# Side-chain edits in a nanobody against a CdiI immunity protein domain

The target was a CdiI immunity protein domain-containing protein from Actinomycetes.

Target sequence: MTAMDPLVPALAGLVVDAVWFFESCDDDEVDPDSAVKMMEGVGGELLRLPLDQRDRLLQVLTDLAEAEQDPGRREFLDSFPFAFGLVEEQED

Starting nanobody, numbered sequentially rather than by an antibody scheme: QLQLVESGGGLVQAGGSLRLSCTASGSFKSMGWFRQGPGKEREFVAVINSDGSYTYYVDSVKGRFTISRDNAKNTLYLQMNSLKSEDTAVYYCAASKFRYLPLRYWGKGTRVTVSS

Folding the sequences together gives this model.
């Protein structure tokens, strides 16, 4: 079995879309406290993933970032793993 | 790469005041302060959004601490008044490039000691 289940990148993409919506929406569209609670919930669930499943997600995120045309969304995708704690601290 | 550098820590008598600063090497949307007291876990103190329209404080510092920022200088402040011995800690500046995502950029901290 050498191919990833196509459901995996599809669902990851939907999660990214939802998180991006909360991050990029106007303040009158979503209450800030509610946005923070949603992000904390997403982060908590992602951190429960076993390490091998985190690696699968990280690959999908890399692929999504490489395909992304909008600079703001691409920066968000590039930062997503670090922002949610899926990778350890990064040092230059 | 983006950096956060705290300053303003020191020794102060209980009841006194101290102002902490955190200079960022670039702009961040969300910024905040955390602290770690002796033998304790790091705990949240305060957070401020990009334009200062939203601030939030842990209950134990409400009315005594004020968070603010000067975006022209990429600098975050914490004004600490009516200091108590329980405020003794290393204070950390933290930030995110995003509005609502966890604060993952951290300074090395500045030490505050409140003596009786």
């Amino acid at each position: 079995m050498t191919a990833m289940d196509p459901l995996v990148p599809a669902l990851a993409g939907l999660v990214v879309d939802a998180v991006w919506f909360f991050e990029s929406c106007d303040d009158d569209e979503v209450d800030p406290d509610s946005a923070v609670k949603m992000m904390e919930g997403v982060g908590g669930e992602l951190l429960r993933l076993p390490l091998d499943q985190r690696d699968r997600l990280l690959q999908v995120l890399t692929d999504l970032a490489e395909a992304e045309q909008d600079p703001g969304r691409r920066e968000f995708l590039d930062s997503f793993p670090f922002a949610f704690g899926l990778v350890e601290e990064q040092e230059d | 790469q983006l950096q956060l550098v705290e300053s303003g820590g020191g020794l102060v008598q209980a009841g006194g005041s101290l102002r902490l600063s955190c200079t960022a090497s670039g702009s961040f949307k969300s910024m905040g302060w955390f602290r770690q007291g002796p033998g304790k876990e790091r705990e949240f103190v305060a957070v401020i959004n990009s334009d200062g329209s939203y601030t939030y404080y842990v209950d134990s510092v409400k009315g005594r601490f004020t968070i603010s920022r000067d975006n022209a200088k990429n600098t975050l402040y914490l004004q600490m008044n009516s200091l108590k011995s329980e405020d003794t800690a290393v204070y950390y500046c933290a930030a995110s490039k995003f509005r609502y995502l966890p604060l993952r950029y951290w300074g090395k901290g500045t030490r505050v000691t409140v003596s009786s």

All structures and binding outcomes described here were computed, not measured.

## The binder's long loop, near target Glu23 and Ala83

The first mutant carried R99N. The binder's Arg99 lay against target Glu23, hydrogen-bonded to the backbone of target Glu23 and Cys25, and formed a salt bridge with target Asp27. In predicted binding, the R99N variant was impaired. It could not be placed reliably on the target, but asparagine is short and neutral, so lost reach and charge were plausible causes. The starting sequence remained the working design.

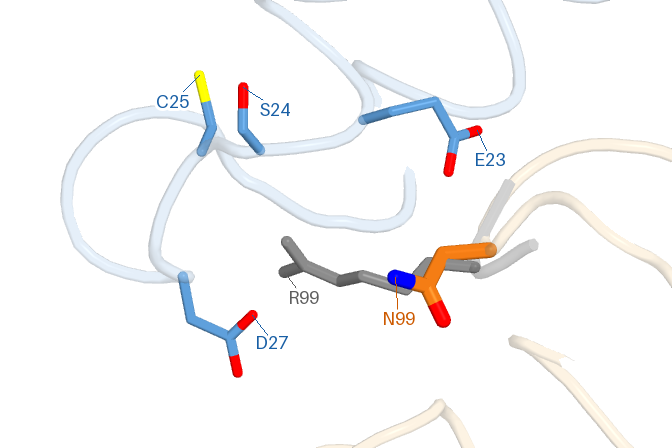
R99N beside target Glu23, Cys25 and Asp27, with the old side chain in gray, the new one in orange and target residues in blue. Only one of the repeated predictions is pictured each time, with dashes for its possible hydrogen bonds; the discussion ignores those that don't recur across predictions.

P102A replaced a binder proline that only grazed target Ala83. With this edit, the binder was expected to bind more loosely. No dependable pose emerged, and so faint a contact did not explain the loss. Proline restricts the backbone and may have helped hold the loop in shape.

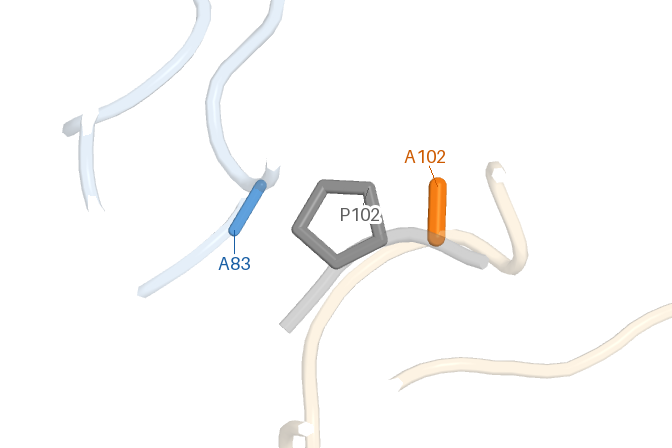
P102A next to target Ala83.

F98K+R99N combined the asparagine edit with replacement of the binder's Phe98, whose ring rested on target Glu23, Phe76 and Ser79. Predicted affinity fell steeply, and the binding geometry was uncertain. The drop exceeded that of R99N alone, suggesting that trading the ring for a flexible, charged chain carried its own cost.

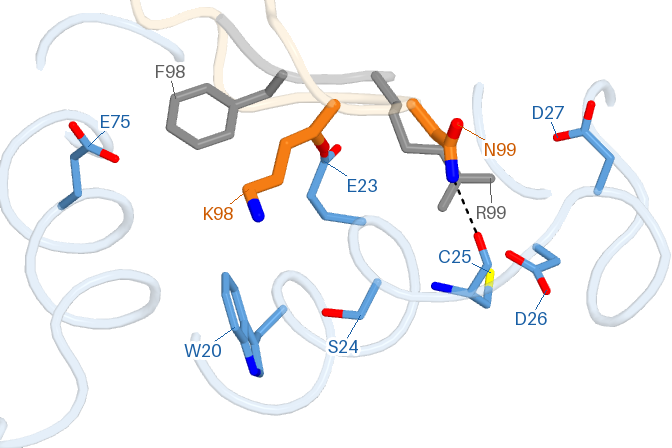
F98K+R99N among target Trp20, Glu23, Asp27 and Glu75.

R99K+Y100L changed the binder's salt-bridging Arg99 along with Tyr100, which nestled against target Phe22, Pro32, Ala35 and Val36. This mutant was modelled as binding more weakly than the working design. It gave no trustworthy pose, and this result alone could not separate the two edits.

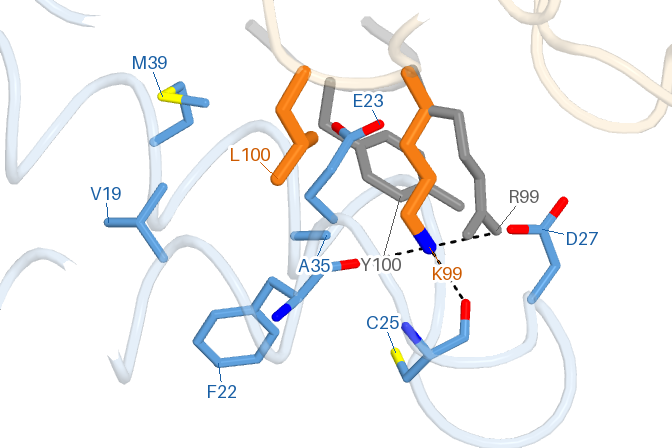
R99K+Y100L with target Phe22, Glu23, Asp27 and Ala35.

R99K was then made alone, at the binder position linking target Glu23, Cys25 and Asp27. The computed interface was likely better, and this mutant became the working design. Lysine kept arginine's hydrogen bonds and salt bridge, while the binder's Phe98 gained contact with target Ala83 and its Leu101 left target Phe76. Perhaps the smaller charged tip fitted this acidic patch more easily. The result also pointed to Y100L as the liability in the preceding pair, probably because leucine covers less surface than tyrosine.

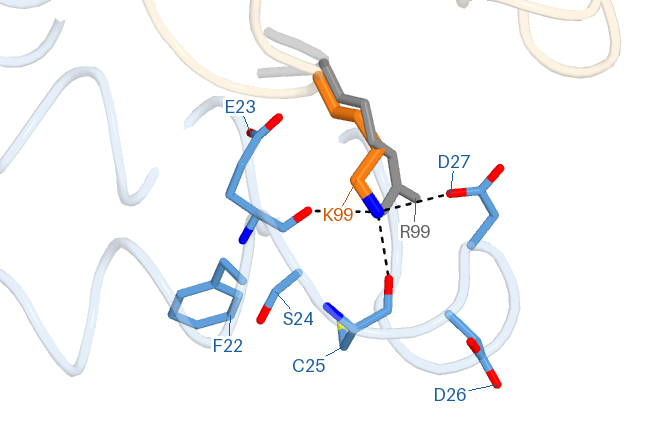
R99K beside target Glu23, Cys25 and Asp27.

## Around target Pro32, Val36 and Met39

Y54I+L101F altered the binder's Tyr54, which leaned on target Pro32, and its Leu101, which met target Met39, Ala83 and Phe84. The binder's predicted hold loosened greatly. Ile54 merely brushed target Asp27, while Phe101 kept target Ala83 and Phe84 but exchanged Met39 for Val19 and Phe76. Either the missing tyrosine or the bulkier residue at 101 could have been responsible.

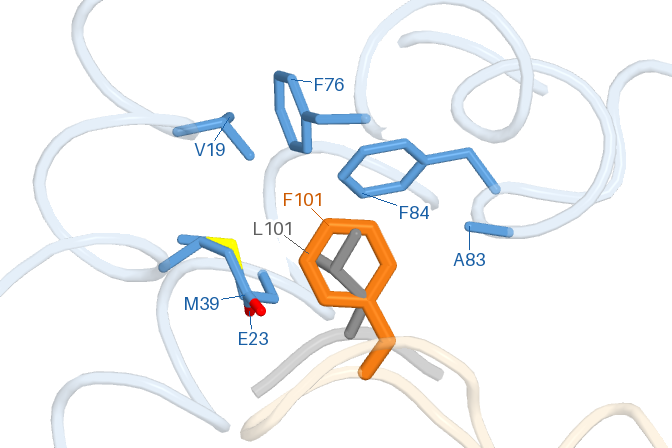
L101F among target Val19, Met39, Phe76, Ala83 and Phe84.

K29R replaced a binder lysine that formed a salt bridge with target Glu23. In modelled binding, the variant was impaired. Arg29 made no lasting contact with the target. The charge was conserved, so the salt bridge apparently depended on side-chain shape too.

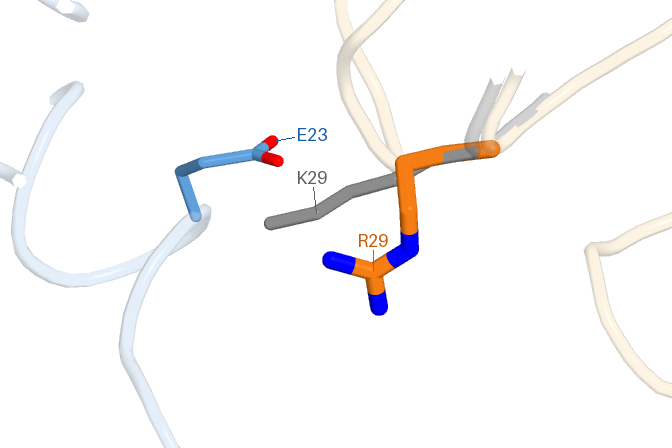
K29R near target Glu23.

S30R lengthened the binder's Ser30, which had no consistent partner on the target. With arginine there, the binder was predicted to bind more tightly, and S30R joined R99K in the working design. Arg30 reached Val36 on a target helix. Valine cannot form a salt bridge, so the gain probably came at least partly from the long side chain covering nonpolar surface.

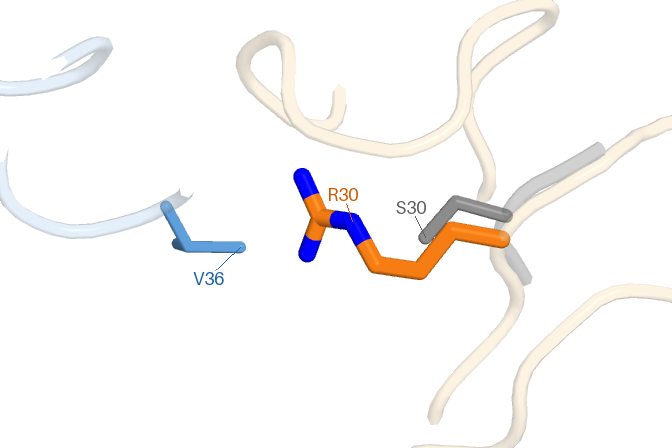
S30R next to target Val36.

## The helical surface at target Phe76, Ser79 and Ala83

F98Y added a hydroxyl to the binder ring lying on target Glu23, Phe76, Ser79 and Ala83. Computed affinity stayed about where it was, and Phe98 was retained. Tyr98 kept those contacts and hydrogen-bonded to target Ser79. The binder's Arg104 gained contact with target Gly85 and a salt bridge to target Glu88, while its Leu101 lost target Ala83. New polar bonds must repay the cost of displacing water, which may be why they brought no clear benefit.

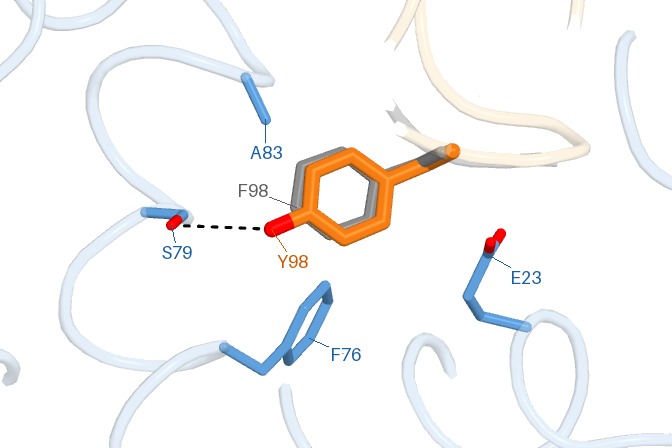
F98Y against target Glu23, Phe76, Ser79 and Ala83.

Y54I+F98N replaced that same phenylalanine and the binder's Tyr54, which now touched target Pro32 and hydrogen-bonded to target Asp33. This mutant was predicted to bind more weakly than the working design. Ile54 only skimmed target Asp27, and Asn98 retained just target Glu23. The binder's Arg30 lost target Val36 and its Tyr100 lost a backbone hydrogen bond to target Glu23, although Arg104 gained a salt bridge to target Glu88. Reduced aromatic packing was a likely cause, but neither edit was isolated.

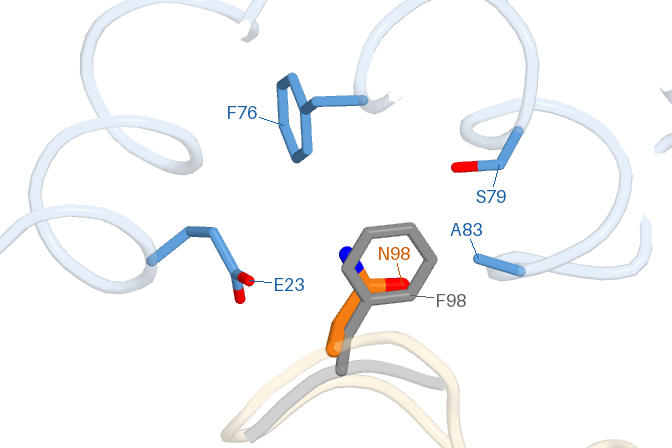
F98N with target Glu23, Phe76, Ser79 and Ala83.

F98K+L101E put charges in place of the binder's Phe98, on this helical surface, and Leu101, against target Met39, Ala83 and Phe84. The modelled interface was likely far worse than that of the working design. No reliable arrangement was found. Both old residues covered largely nonpolar surface, where burying a charge would presumably be costly.

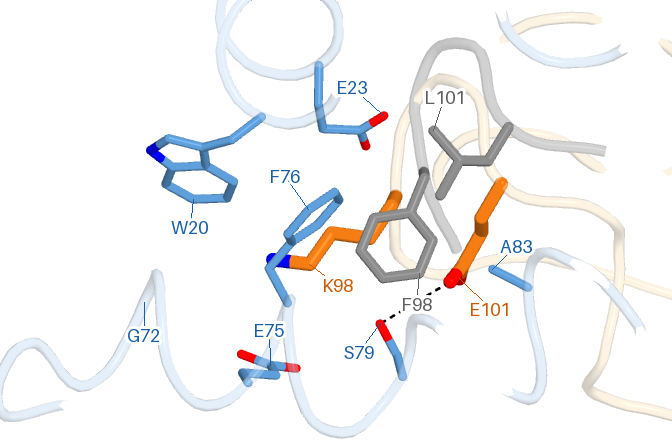
F98K+L101E near target Glu23, Glu75, Phe76 and Ala83.

## The flanks at target Val36 and Phe82

R30K exchanged the binder's arginine on target Val36 for another positive residue. With lysine, the binder was expected to bind far more loosely. Lys30 found no stable partner, and the binder's Leu101 and Pro102 lost their respective contacts with target Ala83 and Phe84. Charge alone seemed insufficient here. Arginine's extra reach and flat guanidinium group may have helped seat the wider interface.

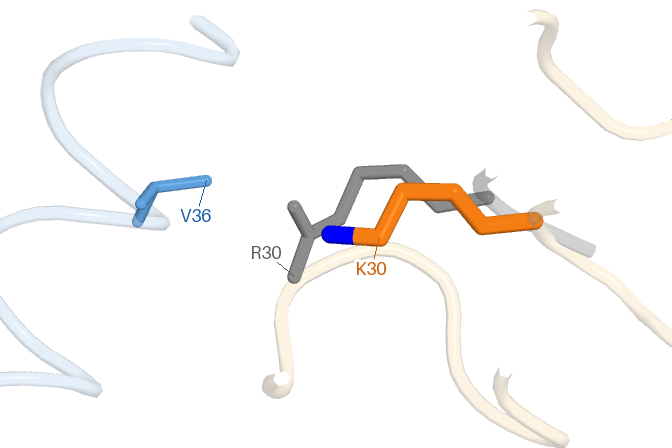
R30K beside target Val36.

R104K made the same exchange at the binder's Arg104, which lay on target Phe82 and Ala83 and hydrogen-bonded to the backbone of target Phe82 and Val87. Predicted affinity fell. Lys104 preserved the packing but lost the hydrogen bonds, probably because its compact tip could not span separate backbone carbonyls as a guanidinium group can.

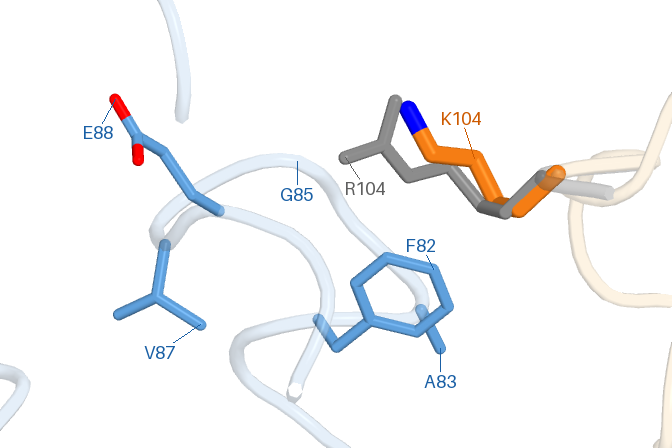
R104K with target Phe82, Ala83 and Val87.

R104E reversed the charge of that backbone-binding arginine. This mutant was computed to bind more weakly than the working design. Glu104 also stayed against target Phe82 and Ala83 without the hydrogen bonds, and a new contact between binder Tyr105 and target Glu89 did not compensate. A carboxylate cannot donate to carbonyls, supporting the inference that this site favored well-placed donors.

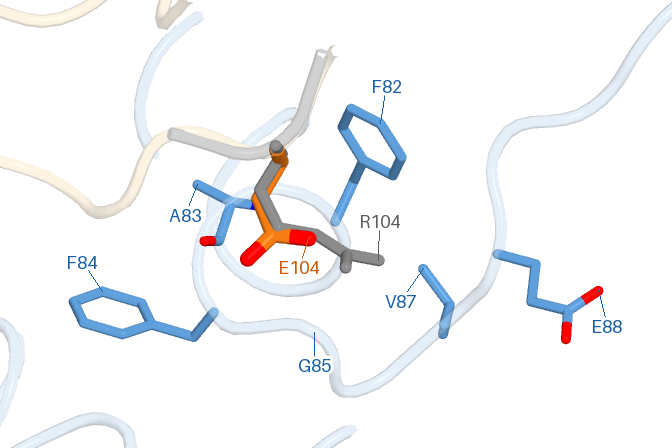
R104E with target Phe82, Ala83, Val87 and Glu88.

## From the loop at target Asp27 to the neighboring helices

R30V+K99H changed the binder's Arg30, on target Val36, and its Lys99, bonded to target Glu23, Cys25 and Asp27. The predicted hold on the target loosened sharply. Val30 made no persistent contact. His99 kept its packing and backbone bond with target Glu23 but lost the salt bridge and the bonds to the target backbone. The binder's Tyr100 gained a hydrogen bond to target Asp27, while its Tyr54 came off target Pro32. Both new side chains were shorter and largely uncharged, so both may have contributed.

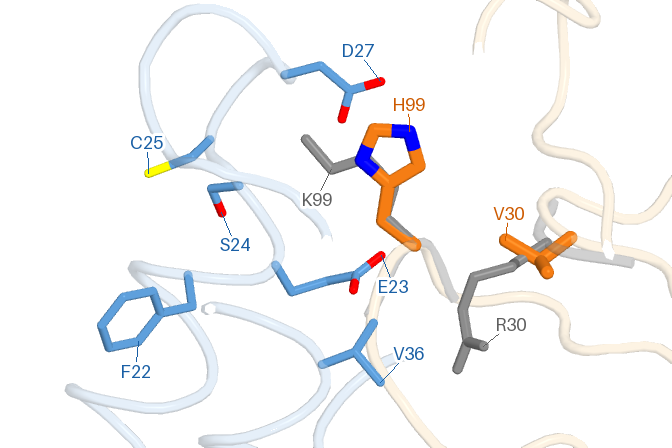
R30V+K99H among target Glu23, Cys25, Asp27 and Val36.

L101A+R104N shortened the binder's Leu101, which touched target Met39, Ala83 and Phe84, and its Arg104, which engaged target Phe82, Ala83 and Val87. In predicted binding, the variant was severely impaired. Ala101 reached only target Phe84, and Asn104 only target Phe82, where it kept a hydrogen bond to the backbone. Thinner packing and the lost link to target Val87 plausibly added together.

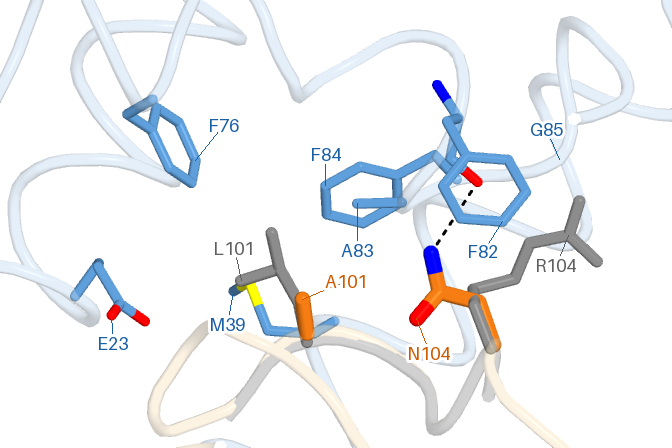
L101A+R104N near target Met39, Phe82, Ala83 and Phe84.

R30Y put an aromatic ring where the binder's arginine met target Val36. With this edit, the binder was modelled as binding much more loosely. Tyr30 did not settle against the target, and the binder's Tyr100 lost its backbone hydrogen bond to target Glu23. Bulk, like charge, appeared unable to stand in for arginine's particular shape.

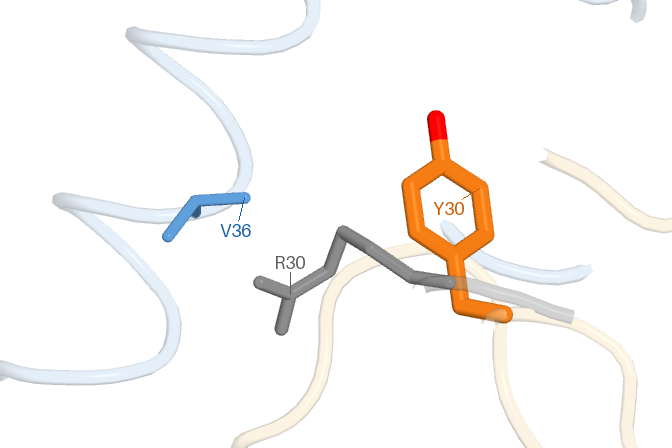
R30Y next to target Val36.

R30T+K99R replaced the binder's arginine on target Val36 and restored the original residue facing target Glu23, Cys25 and Asp27. Computed affinity fell a long way. Thr30 had no regular target contact, whereas Arg99 kept lysine's interactions and added a hydrogen bond to the backbone of target Phe22. Arginine had already ranked below lysine at 99, so both edits probably cost something despite the added bond.

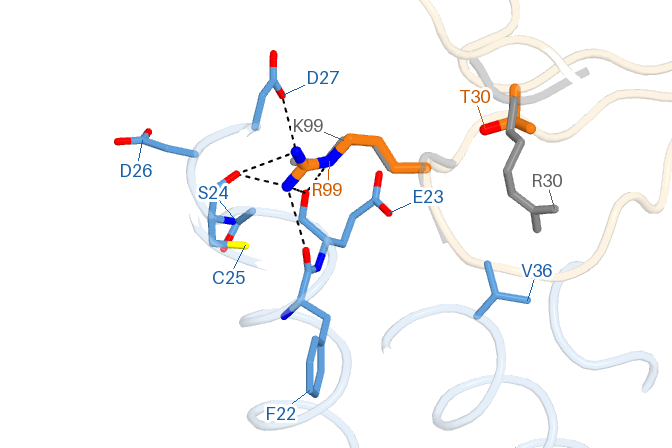
R30T+K99R with target Phe22, Glu23, Cys25, Asp27 and Val36.

Y56T+F98W changed the binder's Tyr56, which had no sustained target contact, and its Phe98, on target Glu23, Phe76, Ser79 and Ala83. The predicted interface was likely better than that of the working design, and both edits were kept. Thr56 lightly touched target Asp33. Trp98 retained target Glu23, Phe76 and Ser79 and reached Glu75 instead of Ala83. The broader ring may have covered the helix better, but neither edit was tested alone.

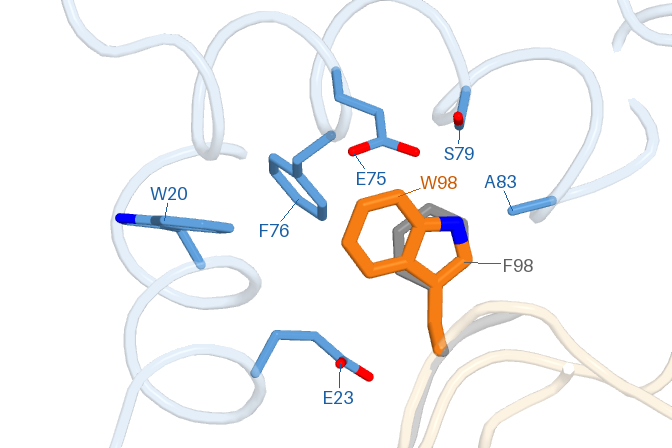
F98W among target Glu23, Glu75, Phe76, Ser79 and Ala83.

## The whole interface

The best design overall carried S30R+Y56T+F98W+R99K. It ranked far above the start in predicted binding, and its interface was modelled with confidence.

Final sequence: QLQLVESGGGLVQAGGSLRLSCTASGSFKRMGWFRQGPGKEREFVAVINSDGSYTTYVDSVKGRFTISRDNAKNTLYLQMNSLKSEDTAVYYCAASKWKYLPLRYWGKGTRVTVSS

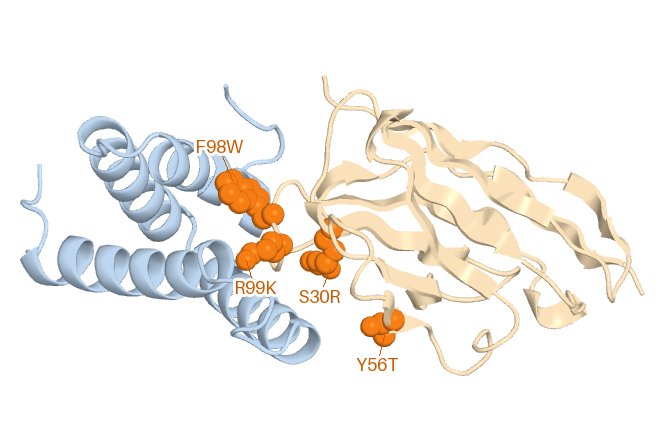
The final complex, with the target in pale blue, the binder in pale orange and side chains that differ from the start as orange spheres.

The predictions favored an interface carried by binder residues 98 to 104. Position 98 suited an aromatic ring against target Phe76 and Ser79: phenylalanine and tyrosine were comparable, and tryptophan did best when paired with Thr56. Position 99 called for a long positive side chain, preferably lysine, to reach target Asp27 and the nearby backbone. The binder's Tyr100 covered the nonpolar patch around target Phe22 and Val36, its Leu101 fitted against target Met39 and Phe84, and proline was preferred to alanine at 102.

On the flanks, the predictions favored arginine at binder position 30, reaching target Val36, and at 104, donating hydrogen bonds to the target backbone. They also supported keeping the binder's Lys29 and, less certainly because it was edited only in pairs, Tyr54. They argued against charged or small residues at 98 and 101, and against short neutral ones at 99. Lysine and arginine were not interchangeable: the predictions preferred lysine at binder positions 29 and 99, and arginine at 30 and 104.